# Tuning a nanobody against fluorescence recovery protein

The target is fluorescence recovery protein: MDVQQVETGNEGIENGWSLEEQAIARKVFDLAYEREIAGLMRWVNEQAGSITQVDDMWRLHDFLSAKRHDLDGKYDFRYPFLVMVFAQLVKEDWLKIPELEGLDPSKRAKISALSKM

The starting binder is a 120-residue nanobody: EVQLVESGGGLVQPGGSLTLSCAASGSGIYINGDAWYRQAPGKKRELVAGINFFGNTNYMDSVKGRFTISRDNAKNSVYLQMNSLRAEDTAVYYCAAKYFTVSEGDKDYWGQGTLVTVSS

Here is the predicted structure of the unmutated complex.
């Protein structure tokens, strides 16, 4: 019967993100993504109602292709990049600084400062 | 938060031309309603020209053939080329559009206006 040791200290830390911070990061990252996707879907529905010719469909396709590539690049859940990712999401108003409560104060301050650049 | 900023207004002689610009800044998803409105003293604000994402346009009758609305999607900017200007075109011109933001939902946004005066 194996005895599993409970690690103290640095167990589960990723590039300075504690386990509690990792859970918060996932939650707010997914929240921002859901908000942005909801806005995009609303926009698509609005434009679809205004299609009057086939070239409108190709313009919609081209926009969505570019937007998907932008979203795939922006929503990068890798810990070394998360401060910059959250700063961009705050800058774009998909997240608010209070929603980052629970992250280390130094991370929140850095995110806030970078969101203003 | 979305901010619309107009530019390009001024004093011009009858028969002259001006180009108005409207740049959007801040965060939000453009929904619809890119338009120029104008308001002369003592009159109601009236729709001058509108354009949608696909480039389809509409114009009030009195400006057809003289004004051209256009949109640069990459710059998120809307333009109004005004040719053959007349005294009755004198007004404060406003750009407007509807945006979605997380904090406010769908909301109509307006610029602060740019004055166009057509006078000899």
């Amino acid at each position: 019967m194996d005895v599993q040791q409970v690690e103290t200290g640095n167990e589960g830390i990723e590039n300075g993100w504690s386990l509690e911070e990792q859970a918060i990061a996932r939650k707010v990252f997914d929240l921002a993504y859901e908000r942005e996707i909801a806005g995009l879907m609303r926009w698509v529905n609005e434009q679809a109602g205004s299609i009057t010719q086939v070239d409108d469909m190709w313009r919609l396709h081209d926009f969505l292709s570019a937007k998907r590539h932008d979203l795939d690049g922006k929503y990068d859940f890798r810990y070394p990049f998360l401060v910059m990712v959250f700063a961009q999401l705050v800058k774009e108003d998909w997240l608010k600084i209070p929603e980052l409560e629970g992250l280390d104060p130094s991370k929140r301050a850095k995110i806030s400062a970078l969101s203003k650049m | 938060e979305v901010q619309l900023v107009e530019s390009g207004g001024g004093l011009v002689q009858p028969g002259g031309s001006l180009t108005l610009s409207c740049a959007a800044s801040g965060s939000g998803i453009y929904i619809n309603g890119d338009a120029w409105y104008r308001q002369a003293p003592g009159k109601k604000r009236e729709l001058v020209a509108g354009i949608n994402f696909f480039g389809n346009t509409n114009y009030m009758d009195s400006v057809k053939g003289r004004f051209t609305i256009s949109r640069d999607n990459a710059k998120n900017s809307v333009y109004l080329q005004m040719n053959s200007l007349r005294a009755e075109d004198t007004a404060v011109y406003y750009c407007a559009a509807k945006y979605f933001t997380v904090s406010e939902g769908d909301k109509d946004y307006w610029g602060q206006g740019t004055l166009v005066t057509v006078s000899s």

The site is mostly helical. Target W43, L60, F63 and W94 offer hydrophobic surface among polar neighbours such as R42, E46 and Q47, and all three of the nanobody's binding loops (CDRs) make contact. Numbering is sequential along each chain and follows no antibody scheme.

Every structure and binding verdict here comes from computation, with nothing measured. Each candidate makes substitutions in the running best, initially the starting binder.

## Candidate 1: F53->L, F54->N

Q: How do F53->L and F54->N rate as changes to binding?

A: Very harmful, the prediction says. In CDR2, F53 lies against target W43 and F63, while F54 covers Q47, S50, I51, D56 and L60. The variant cannot be placed reliably, perhaps because losing both rings leaves too little surface to bury.

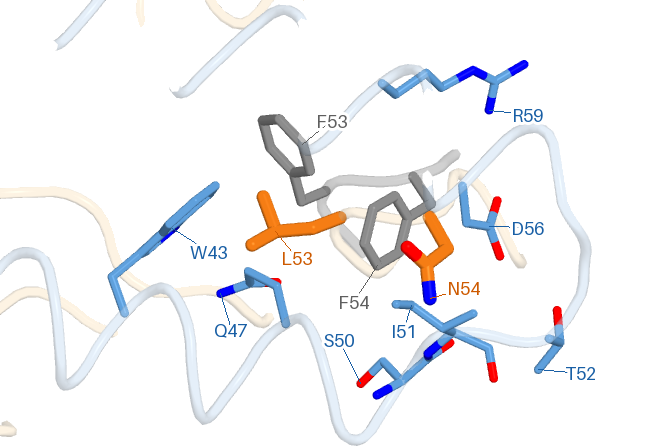
F54->N and F53->L overlaid on the earlier pose near target W43 and Q47, with old side chains gray, new ones orange and target residues blue. The close-ups each come from a single predicted structure, whose polar contacts are dashed; the description keeps to bonds found in a majority of the models.

## Candidate 2: N52->S, F54->M

Q: Briefly, what do N52->S and F54->M do to binding?

A: They are predicted to impair it greatly. N52 in CDR2 only grazes target S50, so suspicion falls on replacing the flat F54 ring with flexible methionine. No dependable pose emerges to confirm this.

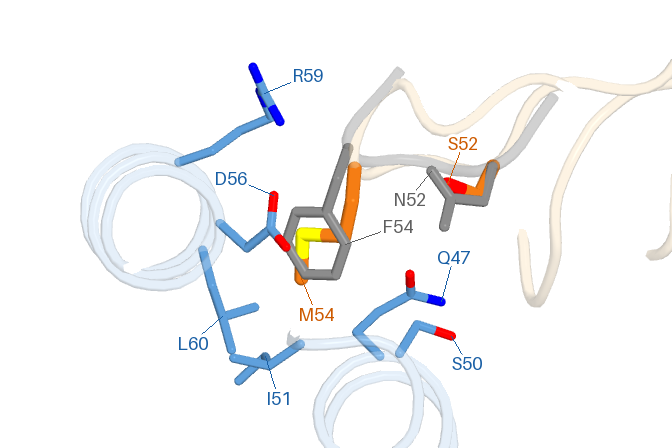
F54->M and N52->S near target S50, I51 and L60.

## Candidate 3: Y30->F, F54->K, G55->Y

Q: Would adopting Y30->F, F54->K and G55->Y improve our hit?

A: No, it is a large predicted setback, with no trustworthy pose. Y30 in CDR1 had bonded to target W43 through its backbone, and G55 in CDR2 had brushed R59. Charge at 54 or bulk at 55 could disrupt the fit.

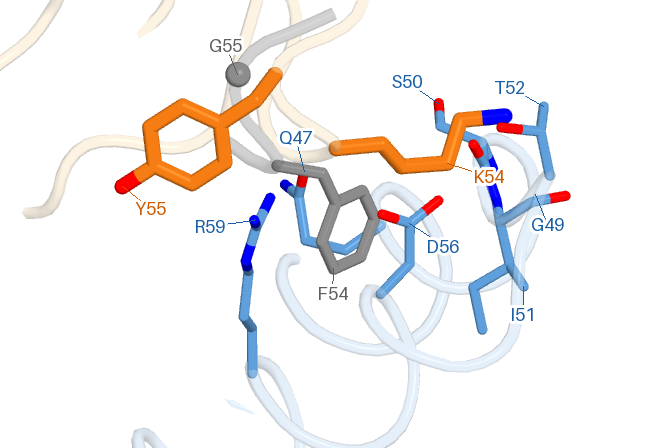
F54->K and G55->Y overlaid on the earlier pose near target D56 and R59.

## Candidate 4: F53->V, N56->F, D106->L

Q: Do F53->V, N56->F and D106->L strengthen binding?

A: No, predicted binding gets far weaker. They remove the ring facing target W43 and F63, enlarge a peripheral CDR2 residue and eliminate CDR3's salt bridge to target R42. The new pose is too uncertain to assign blame.

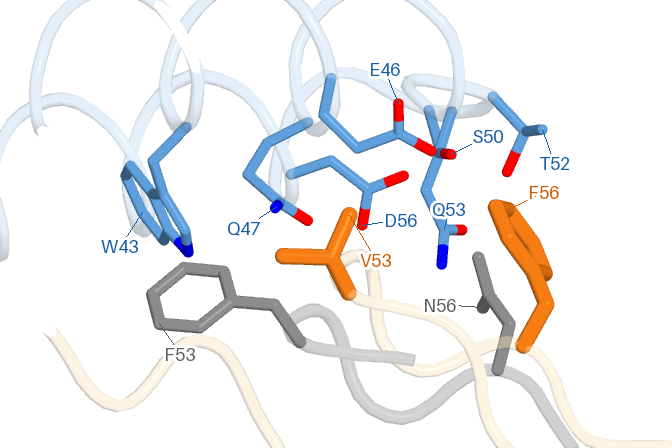
F53->V and N56->F overlaid on the earlier pose near target W43 and D56.

## Candidate 5: I29->S, N32->Y

Q: Will I29->S and N32->Y let the binder engage more strongly?

A: No, about as strongly in the model, so neither is kept. Serine gives up I29's contacts with target G39, W43 and W94. Tyrosine trades N32's hydrogen bond to target E46 for packing against W43 and E46. Nearby in CDR1, Y30 gains target E36 and L40, which may compensate.

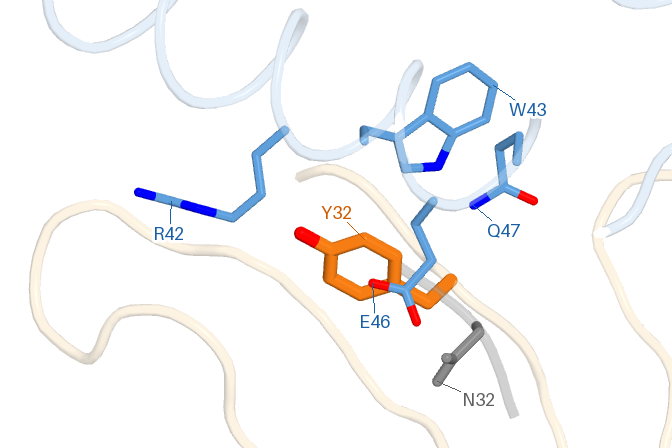
N32->Y beside target W43 and E46.

## Candidate 6: G28->I, V102->A

Q: How do G28->I and V102->A rate?

A: Highly beneficial, by prediction, and both enter the running best. Position 28 in CDR1 makes no lasting contact before or after. In CDR3, the smaller alanine keeps target W94 and exchanges R35 for D93. Binder Y30 gains target L40, and binder N56 hydrogen-bonds to target D56. The loops may be settling better, though neither substitution can take sole credit.

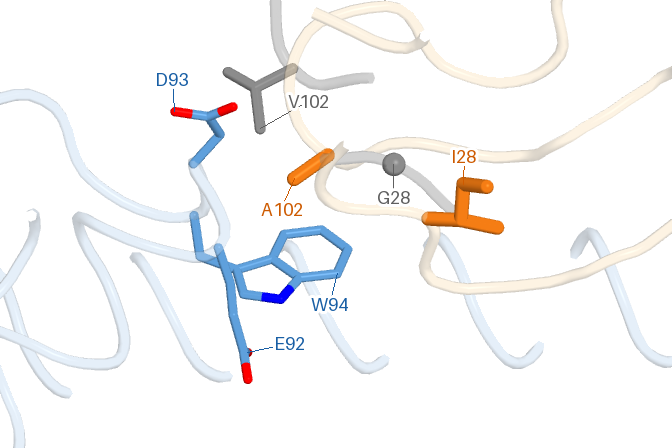
V102->A and G28->I near target D93 and W94, with the old binder overlaid on the new pose.

## Candidate 7: Y30->F, F54->Y, A102->P

Q: In short, how do Y30->F, F54->Y and A102->P affect binding?

A: They improve predicted binding and are carried forward. Y54 retains the ring's packing, adds target L60 and hydrogen-bonds to the Q47 backbone, which plausibly suits this partly polar patch. F30 stays against target L40, W43 and F63, while P102 keeps alanine's partners.

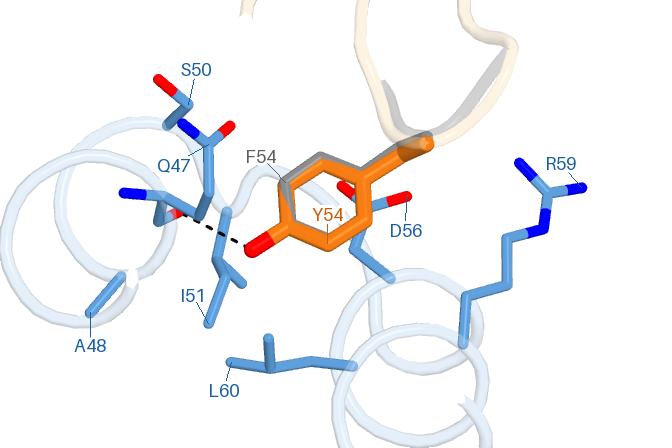
F54->Y among target Q47, I51 and L60.

## Candidate 8: I29->E, I31->S, P102->A

Q: Would switching to I29->E, I31->S and P102->A improve our hit?

A: No, it is a computed setback. E29 still touches target W94 but brings negative charge near E36 and E92, so repulsion is a likely cost. S31 keeps the backbone bond to target W43, and A102 keeps D93 and W94, although binder S103 loses its bond to D93.

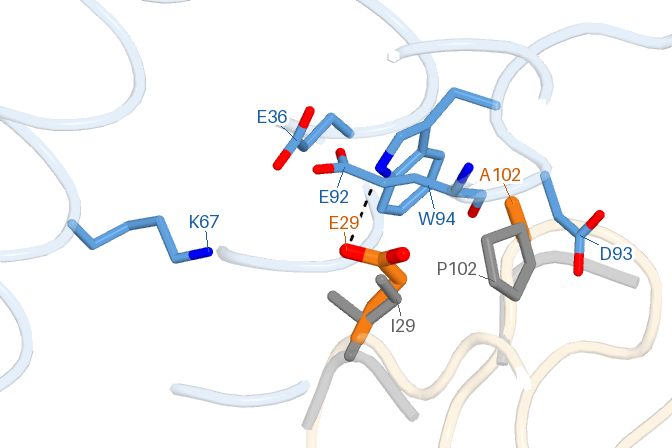
P102->A and I29->E near target E36, E92 and W94.

## Candidate 9: F30->I, P102->W

Q: Do F30->I and P102->W tighten binding?

A: No, modelled binding gets much weaker. Isoleucine holds none of F30's contacts with target G39, L40, W43 and F63, suggesting that this patch needs a ring's reach. W102 touches target R35, W94 and K96 and bonds to the D93 backbone, but binder N56 loses its hydrogen bonds.

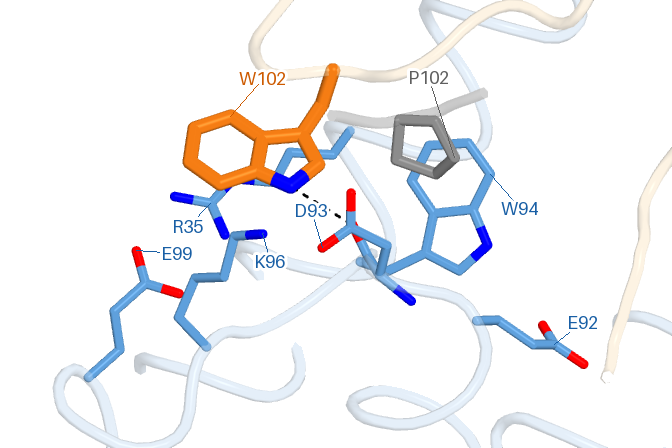
P102->W near target R35, W94 and K96.

## Candidate 10: F30->Y, N32->L

Q: Will F30->Y and N32->L give a stronger grip?

A: No, a weaker one is expected. Y30 touches the same residues as F30, while L32 replaces a hydrogen bond to target E46 with packing against W43 and E46. Leaving that carboxylate without its partner may be the cost.

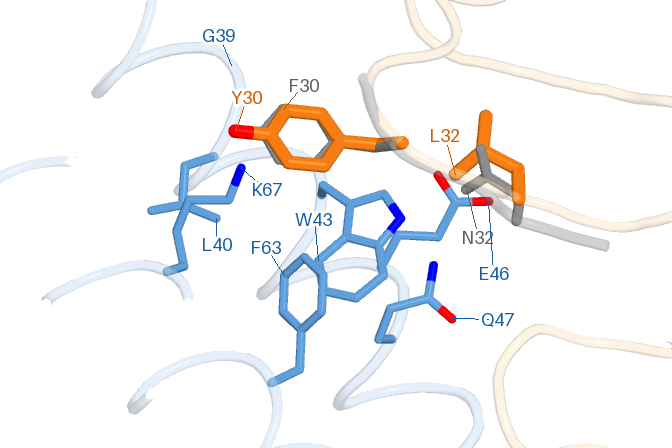
F30->Y and N32->L around target W43, E46 and F63.

## Candidate 11: F53->I, Y54->S

Q: What is the verdict on F53->I and Y54->S?

A: Very harmful, as computed, with no convincing pose. The two CDR2 rings had spanned target W43, Q47, I51, L60 and F63. Smaller side chains probably cannot cover that surface, echoing the first candidate.

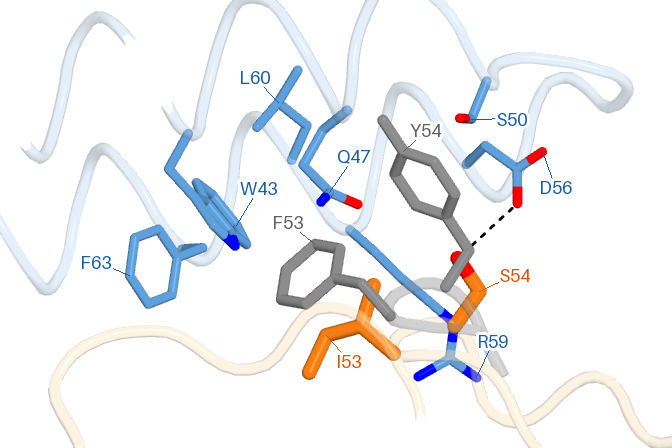
Y54->S and F53->I near target W43, Q47 and L60.

## Candidate 12: N32->L, F100->W

Q: Briefly, what do N32->L and F100->W mean for binding?

A: They sharply impair it in the model. L32 again forfeits the bond to target E46 and now hardly meets the surface. In CDR3, W100 adds target G39 to R42 and W94, yet binder Y54 loses L60, so the larger ring may shift the fit.

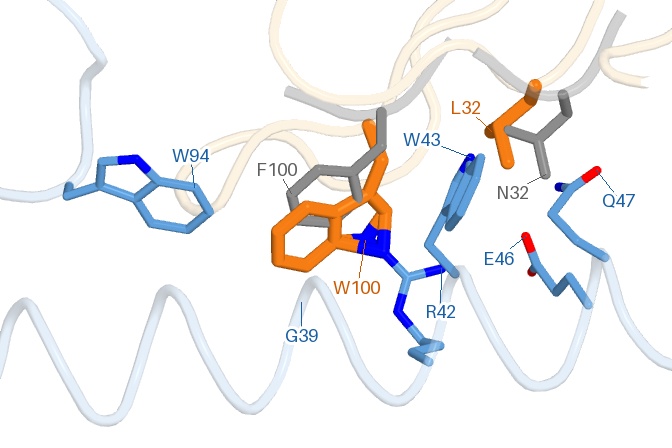
F100->W and N32->L near target R42, E46 and W94.

## Candidate 13: P102->A, D106->S

Q: Would the variant with P102->A and D106->S improve on the running best?

A: Yes, it is a predicted improvement, and both are kept. D106 forms a salt bridge with target R42 but sits near negatively charged E46. Neutral serine hydrogen-bonds to E46 instead, and easing that repulsion may outweigh the lost bridge. A102 still touches target D93 and W94, and its own contribution is unresolved.

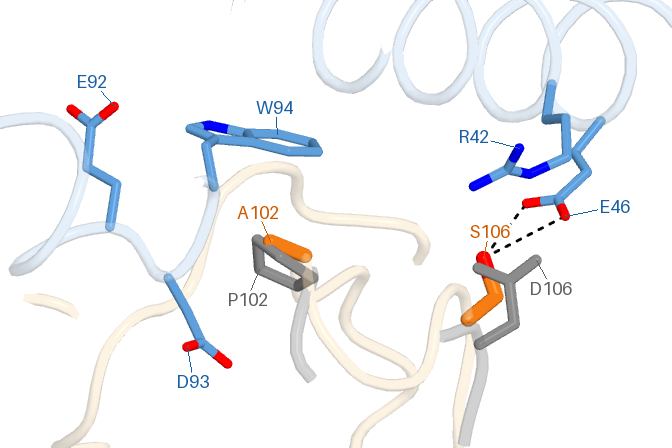
P102->A and D106->S near target R42, E46 and W94.

## Candidate 14: F30->Y, N32->E, Y54->F

Q: Do F30->Y, N32->E and Y54->F strengthen binding?

A: No, predicted binding falls steeply. E32 loses asparagine's hydrogen bonds and puts like charge beside target E46, which also loses its bond to binder S106. F54 cannot make tyrosine's bond to target Q47, and Y30 drops K67. Each could contribute.

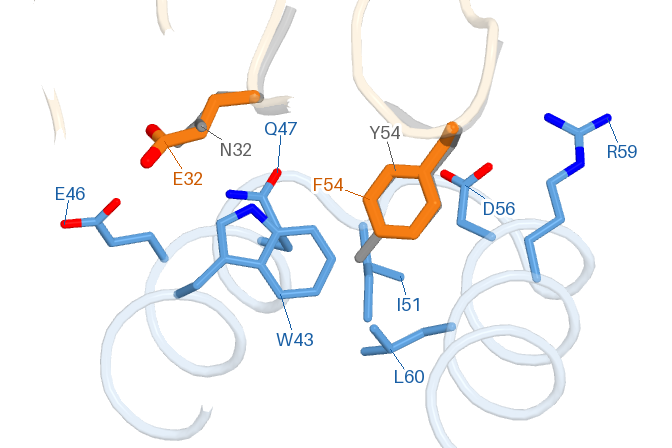
Y54->F and N32->E near target E46 and Q47.

## Candidate 15: I31->S, S106->N

Q: Will I31->S and S106->N let the binder hold on more strongly?

A: No, far less strongly, by prediction. Position 31 only skims target W43 either way, and N106 preserves the hydrogen bond to E46. The contacts do not explain this drop.

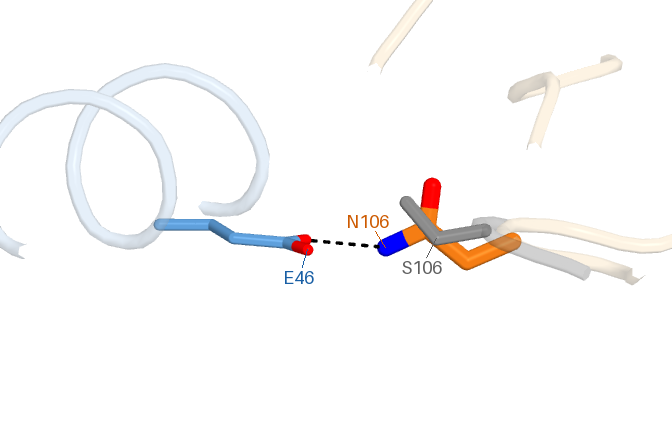
S106->N beside target E46.

## Candidate 16: F100->I, S106->W

Q: How do F100->I and S106->W rate?

A: Very harmful, according to the model. I100 keeps target G39 and W43 and adds R42, while W106 leans on W43 and E46. However, E46 loses its hydrogen bonds to binder positions 32 and 106, and extra packing seems a poor replacement.

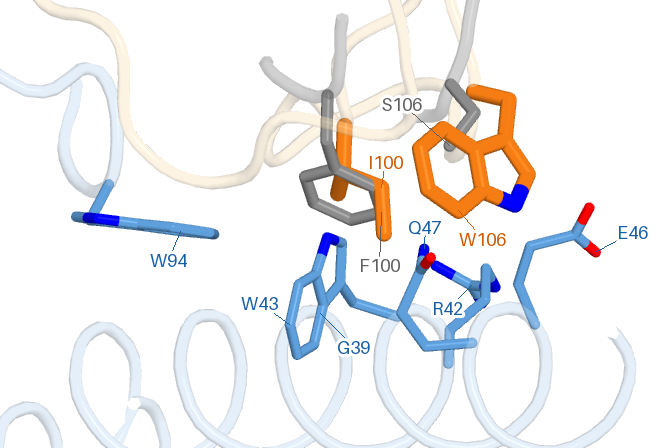
F100->I and S106->W near target R42, W43 and E46.

## What this target wants

Candidate 13 is the overall best: EVQLVESGGGLVQPGGSLTLSCAASGSIIFINGDAWYRQAPGKKRELVAGINFYGNTNYMDSVKGRFTISRDNAKNSVYLQMNSLRAEDTAVYYCAAKYFTASEGSKDYWGQGTLVTVSS

It differs from the start by G28->I, Y30->F, F54->Y, V102->A and D106->S. Its interface is confidently modelled, and its predicted binding is far better.

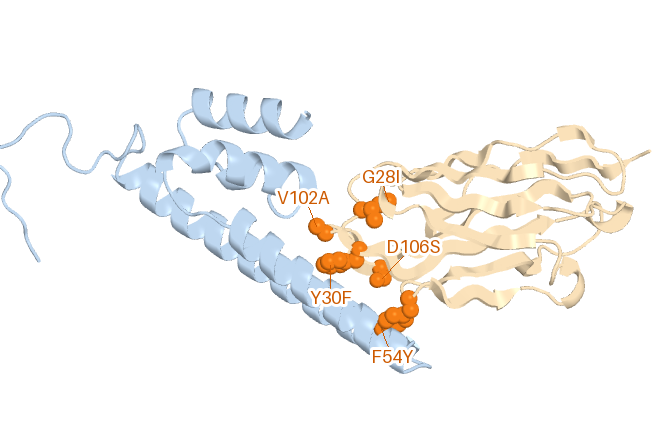
The whole final complex, with the target pale blue, the binder pale orange and side chains that differ from the start as orange spheres.

The predictions favor an aromatic core: binder F30 and F53 against target W43 and F63, with Y54 covering I51 and L60 and bonding to the Q47 backbone. They also favor small, neutral hydrogen-bond donors, binder N32 and S106, facing target E46. Hydrophobic I29 and compact A102 meet target W94, while F100 rests on G39 and W43. Binder S27 and N56 add hydrogen bonds to the target's K91 backbone and D56, respectively.

Because substitutions come in groups, these preferences are inferences. The predictions argue against removing the rings at binder positions 30, 53 and 54, placing acids near target E46 or E92, and putting tryptophan at binder positions 100, 102 or 106.